Side-chain swaps in a minibinder against a Boudabousia sensory transduction regulator

The target is the sensory transduction regulator from Boudabousia: MTDQNNSLNTDSLVTPVTIERVAALFEAAGLNYQLDGGRISTGFGDVPMSIALDGGNTFLVFRAFWEANLDEHGKAVANAQIAERHAATFFPTFFTTEDETGTQVLADVNIFLGMPAEDGTPAGMTDQQLETLMGLFQMLENEVMTLSEAVNSNLG

The starting binder is: MRFIDWRELIARARELAREYRRFRRRSRDLDGRVAFLRGLSDDDLFILFLAEQGRPPRYKDDPPTPADRFAFLEAYFAVLRERGQIADGQ

Folding the sequences together gives this model.
Amino acid sequence: MTDQNNSLNTDSLVTPVTIERVAALFEAAGLNYQLDGGRISTGFGDVPMSIALDGGNTFLVFRAFWEANLDEHGKAVANAQIAERHAATFFPTFFTTEDETGTQVLADVNIFLGMPAEDGTPAGMTDQQLETLMGLFQMLENEVMTLSEAVNSNLG
Amino acid sequence: MRFIDWRELIARARELAREYRRFRRRSRDLDGRVAFLRGLSDDDLFILFLAEQGRPPRYKDDPPTPADRFAFLEAYFAVLRERGQIADGQ
Repeated sequence: MTDQNNSLNTDSLVTPVTIERVAALFEAAGLNYQLDGGRISTGFGDVPMSIALDGGNTFLVFRAFWEANLDEHGKAVANAQIAERHAATFFPTFFTTEDETGTQVLADVNIFLGMPAEDGTPAGMTDQQLETLMGLFQMLENEVMTLSEAVNSNLG
Repeated sequence: MRFIDWRELIARARELAREYRRFRRRSRDLDGRVAFLRGLSDDDLFILFLAEQGRPPRYKDDPPTPADRFAFLEAYFAVLRERGQIADGQ
């Protein structure tokens, strides 16, 4: 590795992503969050969100939650609206889960962090790349709100 | 620090993905893909990387296969190495 200008080159290097490194971006931006068990919990607008590493630290997963509490009819409406969103967008992937209160909707963005090196360490991302990814929270908020409005407009 | 405007990011992602898809139809080898990606700024290269991980819109014909996605990643990391952004062991 050639070290021509340490202050400039270190900002441009791809380095492994850790959950602590992501949390440092929240700290630098003055954003509220909780870090527990390797998972960041946060929110944008009224939309709860989480961030975690997956696949042996090869993926960074952004997840947004809509606690929709849908019955069977509402779930069918939601699935139709999800199909419409999936046909039109790069991200996110919406899907449903069930609990005691009904059907809930989740939205995921999975970002590949690079092939592991010989020692198993993923290549990762530059600081600039991670900062760009912070814009995904605004996109997730917008997409969840868009979906929820579309579902609610079609209930009845 | 402020978040990038996600609407601008998505619009640029769609534009770059369309340009890369048109190119990919004409060239299938690694050298050609690297040459295309080498012409992109650091920002545009990463925006295209994000787009290539996402679901193509339904109105695009000839959606990428898993092999196409892997071929993109191969070229992407080759360009990052050329730019000195991936540390090699010494």

All structures and binding outcomes here are computer predictions, not measurements.

What happens when the starting binder, our reference, takes Phe3Leu, Leu50Tyr, Arg58Lys and Tyr76Phe? Phe3 touches the target's Leu31 and Met134, Leu50 its Ile111 and Leu133, and Arg58 its Ala87, while Tyr76 hydrogen-bonds to its Gln129.

Prediction: The mutant binds much worse, with no reliable pose. Tyrosine may crowd leucine's hydrophobic site, and Phe76 lacks a hydrogen-bonding hydroxyl, but the four effects cannot be separated.

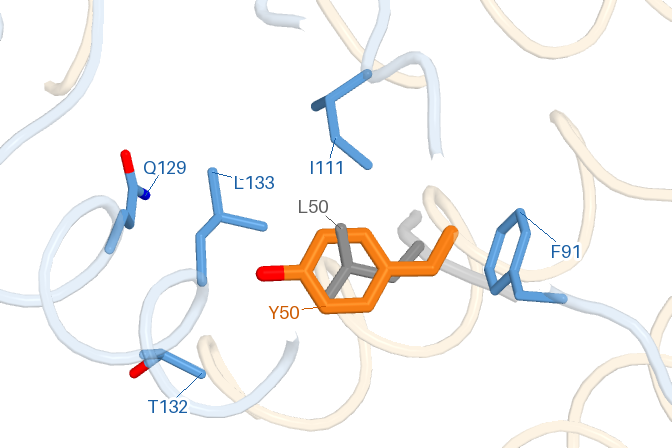
Leu50Tyr near target Ile111 and Leu133, with the old side chain gray, the new one orange and target residues blue. Only one of the repeated predictions is pictured each time, with dashes for its possible hydrogen bonds; the text goes by what most predictions agree on, which may be fewer bonds.

How about Ile4Tyr with Pro66Ala? Ile4 rests against target Thr132, while Pro66 makes no lasting contact.

Prediction: Binding is about the same, so the reference stays. Tyr4 only grazes target Gly135 and Gln138, suggesting that this loop position contributes little.

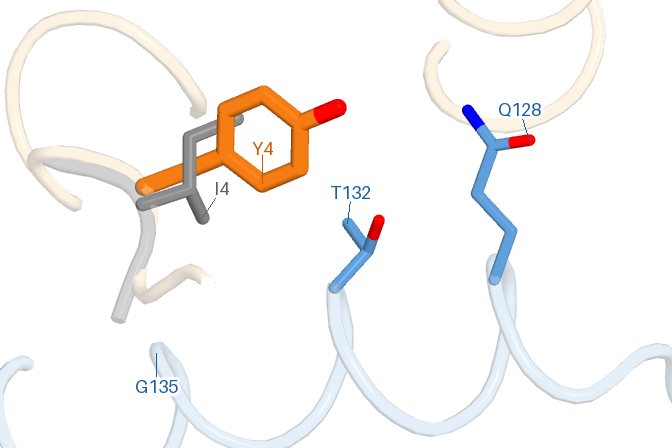
Ile4Tyr near target Gln128, Thr132 and Gly135.

What do Phe46Tyr, Phe49Gln, Arg58Ile and Asp88Glu do together? In helix 3, Phe46 lies against target Met125, Gln129, Thr132 and Leu133, and Phe49 brushes Ile111, Phe112 and Met125. Arg58 meets target Ala87; Asp88 has no regular partner.

Prediction: This is a far poorer binder, with no dependable placement. Adding polar groups beside a largely hydrophobic patch is one plausible cause.

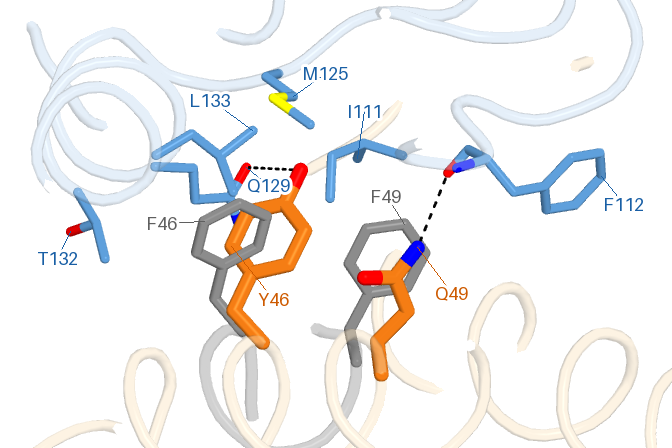
Phe46Tyr and Phe49Gln near target Phe112, Met125 and Leu133.

And Ala13Leu with Asp31Ala? Ala13, in helix 1, touches target Phe90, while Asp31 lies off the interface.

Prediction: The mutant binds better and becomes the reference, carrying both swaps forward. Leu13 still meets Phe90, and Ile10 now reaches target Met139, although Arg55 and Gln85 lose hydrogen bonds to target Thr93 and Ser12, respectively. Leucine probably covers the aromatic ring more fully, but Ala31, which makes no contact, could help by stabilizing helix 2.

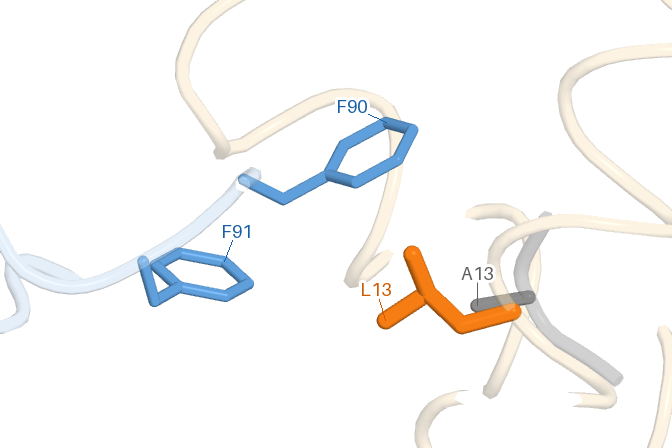
Ala13Leu beside target Phe90 and Phe91.

What follows from Phe3Tyr, Phe46Leu, Leu50Ile and Arg55Gln? Phe3 touches target Met134, Phe46 covers its patch around Leu133, and Leu50 meets its Ile111, Leu133 and Leu136. Arg55 hydrogen-bonds to the backbone of target His86, Thr89, Phe90 and Pro92.

Prediction: Binding is much worse. Tyr3 loses contact, Leu46 keeps only Gln129 and Thr132, and Ile50 meets Phe91 and Leu133. Gln55 retains the Phe90 backbone bond and adds one to target Thr93, but loses the others. Thinner packing and the loss of arginine's long reach and multiple donors may both matter.

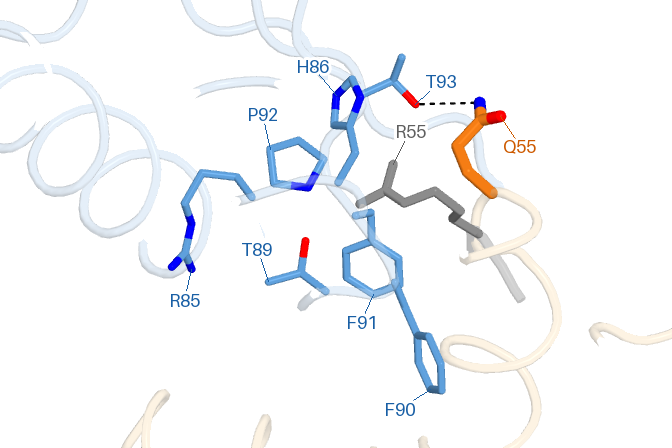
Arg55Gln near target His86, Thr89, Phe90, Pro92 and Thr93.

Where do Trp6Ser, Ile10Asp, Leu45Ala and Ala87Pro take us? Trp6 lies along target Gly135, Gln138, Met139 and Asn142, and Ile10 touches Met139. The other two make no lasting contact.

Prediction: We get a better binder, and all four swaps enter the reference. Ser6 keeps Gln138 and Met139 and hydrogen-bonds to Asn142, while Asp10 skims Phe90 and Met139. The binder's Leu9 gains Met139 and its Pro57 gains target Ala88 and Thr89, though a few contacts go, including Asp43's bond to target Gln128. Removing tryptophan's bulk may let helix 1 settle against the target, but no swap is tested alone.

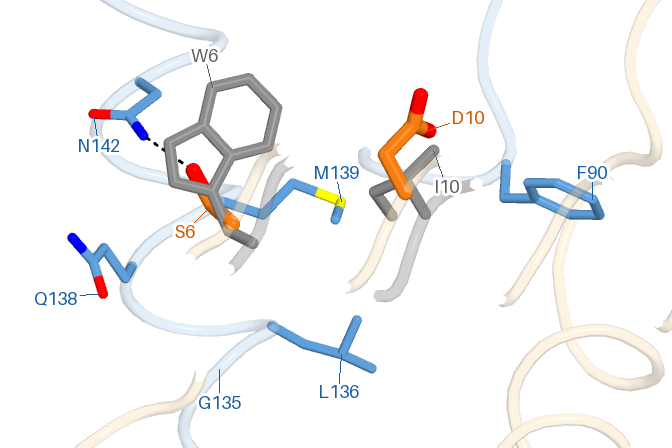
Trp6Ser and Ile10Asp near target Gln138, Met139 and Asn142.

What about Phe49Tyr with Lys60Gly? Phe49 just brushes target Phe112, and Lys60 has no regular partner.

Prediction: The mutant binds worse and is set aside, even though Tyr49 hydrogen-bonds to the backbone of Phe112. That bond may not repay the cost of stripping water from the hydroxyl.

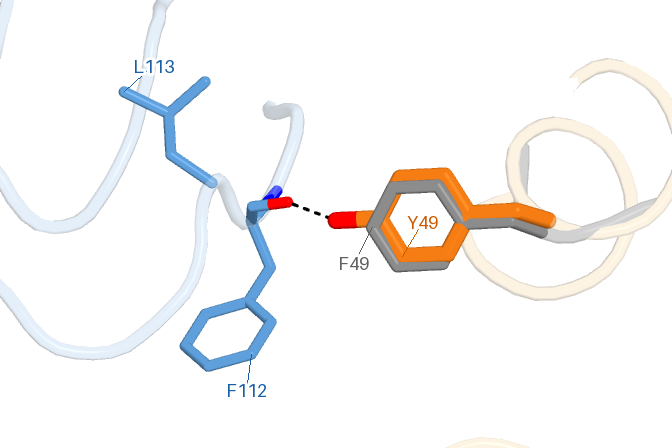
Phe49Tyr beside target Phe112 and Leu113.

How does the reference respond to Leu9Phe, Leu50Phe, Arg55Trp and Pro57Trp? Leu9 touches target Gly135, Leu136 and Met139, and Leu50 its Ile111, Leu133 and Leu136. Arg55 bonds to the target backbone around Thr89, and Pro57 rests on its Ala88, Thr89 and Phe90.

Prediction: A much poorer binder results, without a trustworthy pose. Four large rings probably overfill these sites, and tryptophan cannot reproduce arginine's hydrogen bonds.

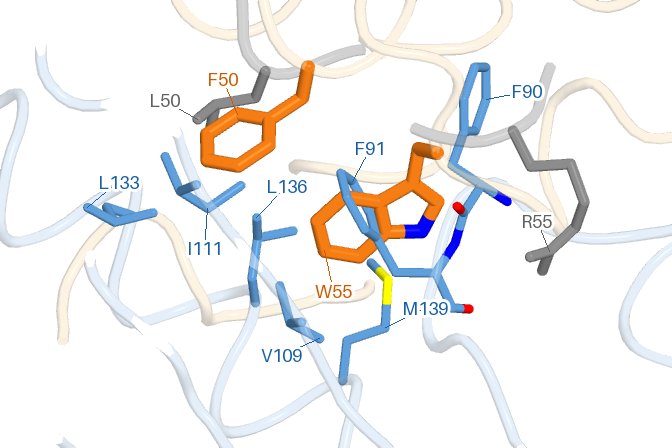
Arg55Trp and Leu50Phe laid onto the reference pose, near target Phe90, Phe91 and Leu133.

Suppose we make Phe3His, Ser41His, Asp42Asn and Tyr76Phe? Phe3 contacts target Met134 and Tyr76 now only grazes its Gln129; Ser41 and Asp42 have no stable contacts.

Prediction: Binding is far worse, and no convincing complex emerges. Histidine may suit methionine less well than phenylalanine does, but these few contacts do not explain so large a drop.

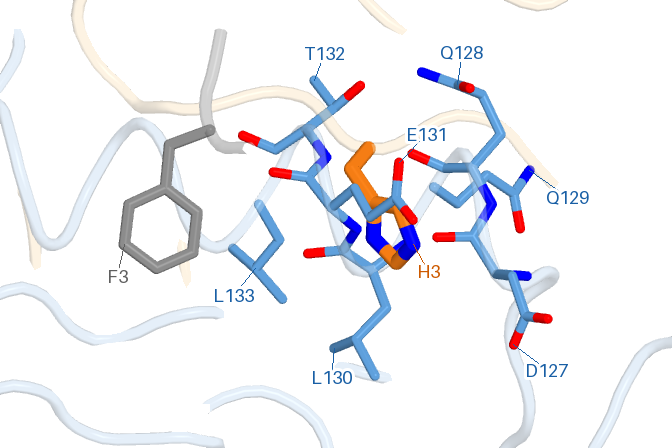
Phe3His laid onto the reference pose, near target Leu130 and Glu131.

What comes of Met1Lys, Leu9Gln, Pro57Ile and Glu82Phe? Met1 skims target Ala29, Leu9 meets its Gly135, Leu136 and Met139, and Pro57 its Ala88 to Phe90. Glu82 has no lasting contact.

Prediction: The mutant binds much worse and has no reliable pose. Glutamine puts an amide against hydrophobic side chains, and losing proline may loosen the loop carrying Arg55.

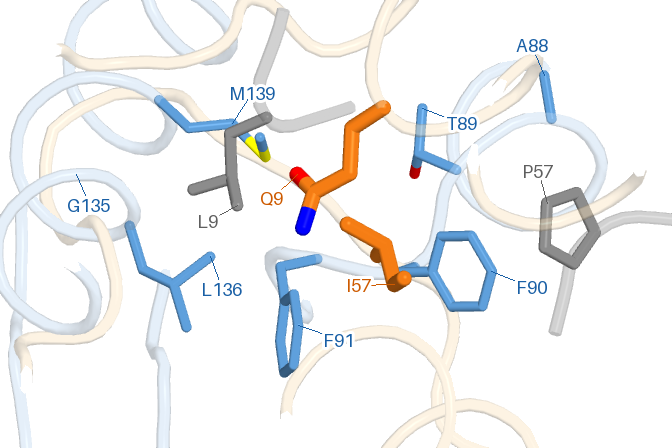
Pro57Ile and Leu9Gln laid onto the reference pose, near target Phe90, Leu136 and Met139.

How would Ile4Lys, Leu9Tyr, Asp42Leu and Tyr76Met fare? Ile4 brushes target Thr132, Gly135 and Gln138, and Tyr76 its Gln129. Leu9 sits against target Leu136 and Met139, while Asp42 lacks a partner.

Prediction: This is a far poorer binder that cannot be placed with confidence. Phenylalanine, glutamine and tyrosine at position 9 all accompany large losses, suggesting that the site suits leucine, though other swaps come along each time.

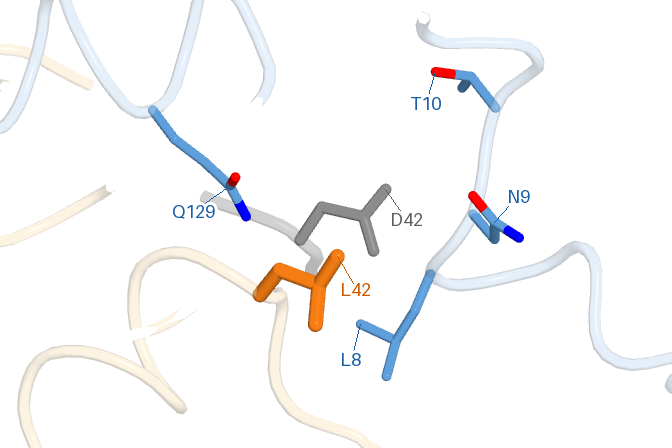
Asp42Leu laid onto the reference pose, near target Leu8, Asn9 and Thr10.

What is the effect of Leu40Ile and Gln85Ile? Both lie in loops, where Gln85 touches target Val14 and Leu40 makes no steady contact.

Prediction: Binding is much worse, with no dependable pose. The contacts offer little explanation; isoleucine's branching near the backbone might disturb either loop.

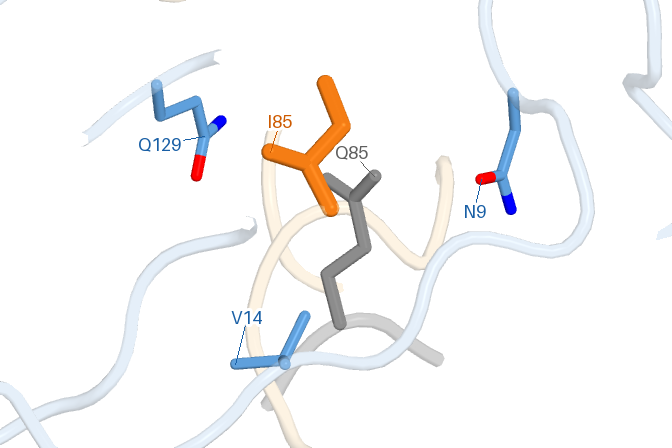
Gln85Ile laid onto the reference pose, near target Asn9, Val14 and Gln129.

What if Phe49Tyr is paired with Tyr59Trp? Phe49 lightly touches target Phe112, and Tyr59 has no regular partner.

Prediction: The mutant is a poorer binder. Tyr49 again bonds to the Phe112 backbone, while Trp59 gains no contact. Two losses sharing Phe49Tyr suggest that its hydroxyl costs more than it returns.

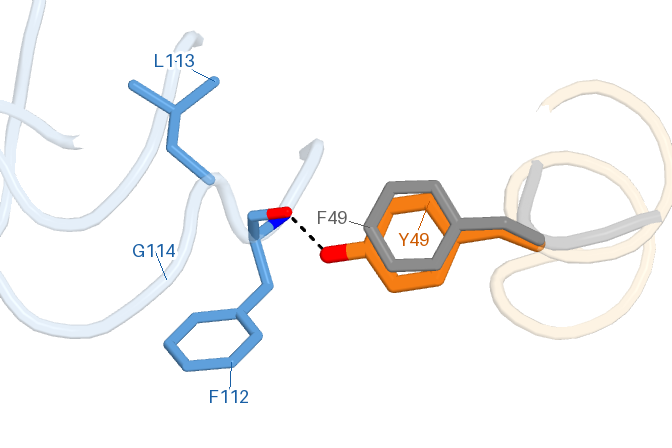
Phe49Tyr near target Phe112, Leu113 and Gly114.

And what about Phe46Leu with Phe49Leu? Phe46 spans target Met125, Gln129, Thr132 and Leu133, while Phe49 grazes its Phe112.

Prediction: The mutant binds far worse. Leu46 keeps only Gln129 and Leu133, and Leu49 still grazes Phe112. The binder's Leu9 and Leu50 both lose target Leu136, and Leu9 also loses Gly135. Leucine seems too small to replace the ring at 46, although the swap at 49 may contribute.

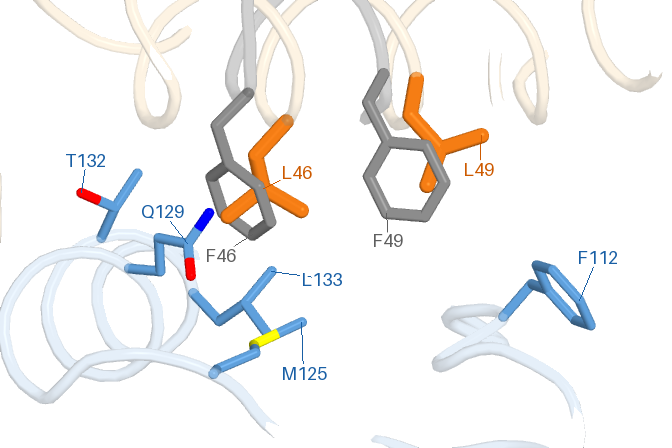
Phe46Leu and Phe49Leu near target Phe112, Met125 and Leu133.

What do we expect from Lys60Gly with Glu74Ala? Neither old residue has a lasting target contact.

Prediction: Binding is essentially unchanged, and the reference stays. Neither new residue engages the target. Since Gly60 is tolerated here, Phe49Tyr is the likelier cause of the loss when those two are combined.

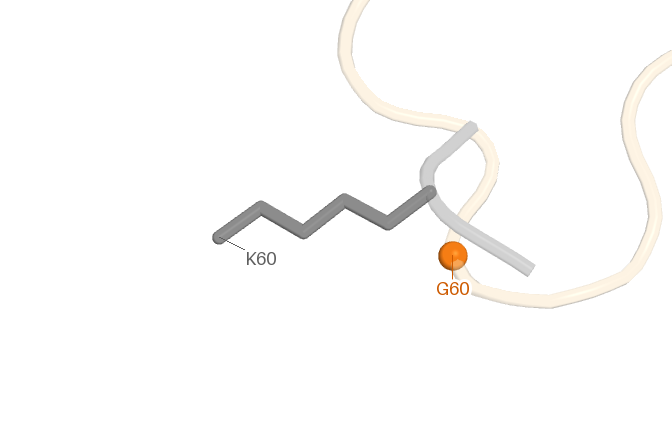
Lys60Gly, with no target residue close enough to draw.

How do Arg2His, Leu13Tyr, Glu82Arg and Arg83Phe play out? Of the old residues, only Leu13 consistently touches the target, at Phe90.

Prediction: We get a much poorer binder with no credible pose. Tyrosine may be too large or polar for a site that accepts alanine and leucine, though the other swaps could also matter.

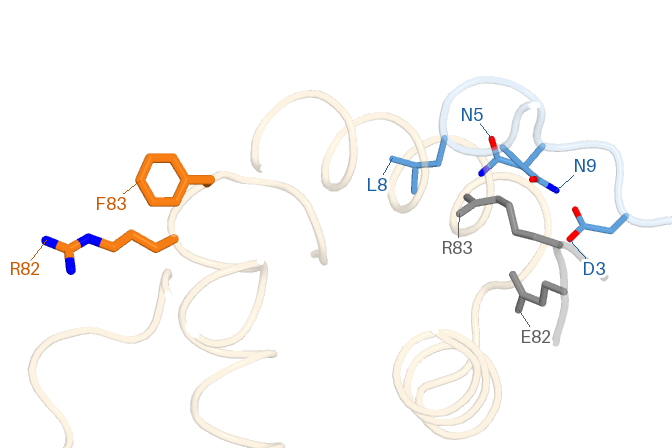
Glu82Arg and Arg83Phe laid onto the reference pose, near target Asp3, Asn5 and Leu8.

What happens with Ser6His, Ala51Phe, Arg83Leu and Gly84His? Ser6 touches target Gln138 and Met139 and bonds to its Asn142, while Ala51 rests on its Phe90. Arg83 and Gly84 have no stable contacts.

Prediction: Binding is far worse, and the pose is unreliable. Position 6 can hold even tryptophan, so crowding by Phe51 seems likelier than crowding by His6, though neither is isolated.

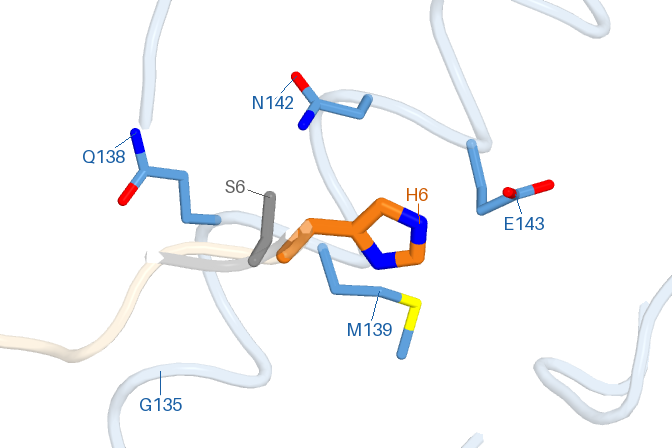
Ser6His near target Gln138, Met139 and Asn142.

The best predicted binder overall therefore carries Trp6Ser, Ile10Asp, Ala13Leu, Asp31Ala, Leu45Ala and Ala87Pro: MRFIDSRELDARLRELAREYRRFRRRSRDLAGRVAFLRGLSDDDAFILFLAEQGRPPRYKDDPPTPADRFAFLEAYFAVLRERGQIPDGQ

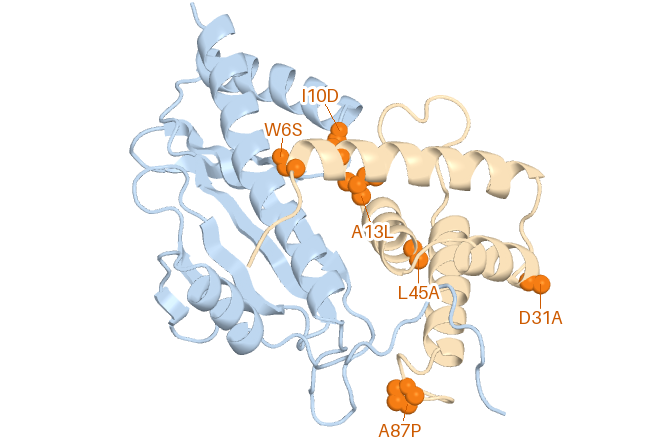
The final complex, with the target pale blue, the binder pale orange and side chains changed from the start as orange spheres.

So what does this target want? The predictions favor closely fitted hydrophobic side chains: Phe46 against target Met125 and Leu133, Leu50 against its Ile111, Leu133 and Leu136, and Leu9 against its Leu136 and Met139. Target Phe90 is surrounded by the binder's Leu13, Arg14, Ala17, Ala51 and Pro57, and target Phe112 by its Gln53, Leu73 and Phe77. On the polar side, the favored design has Arg55 bonding to the target backbone between His86 and Pro92, and a small Ser6 bonding to target Asn142.

The predictions argue against larger rings at binder positions 9, 13, 50, 51 and 57, against shrinking Phe46 or replacing Arg55, and against a hydroxyl at 49 despite its extra hydrogen bond. Because the swaps come in groups, these preferences remain inferences about individual positions.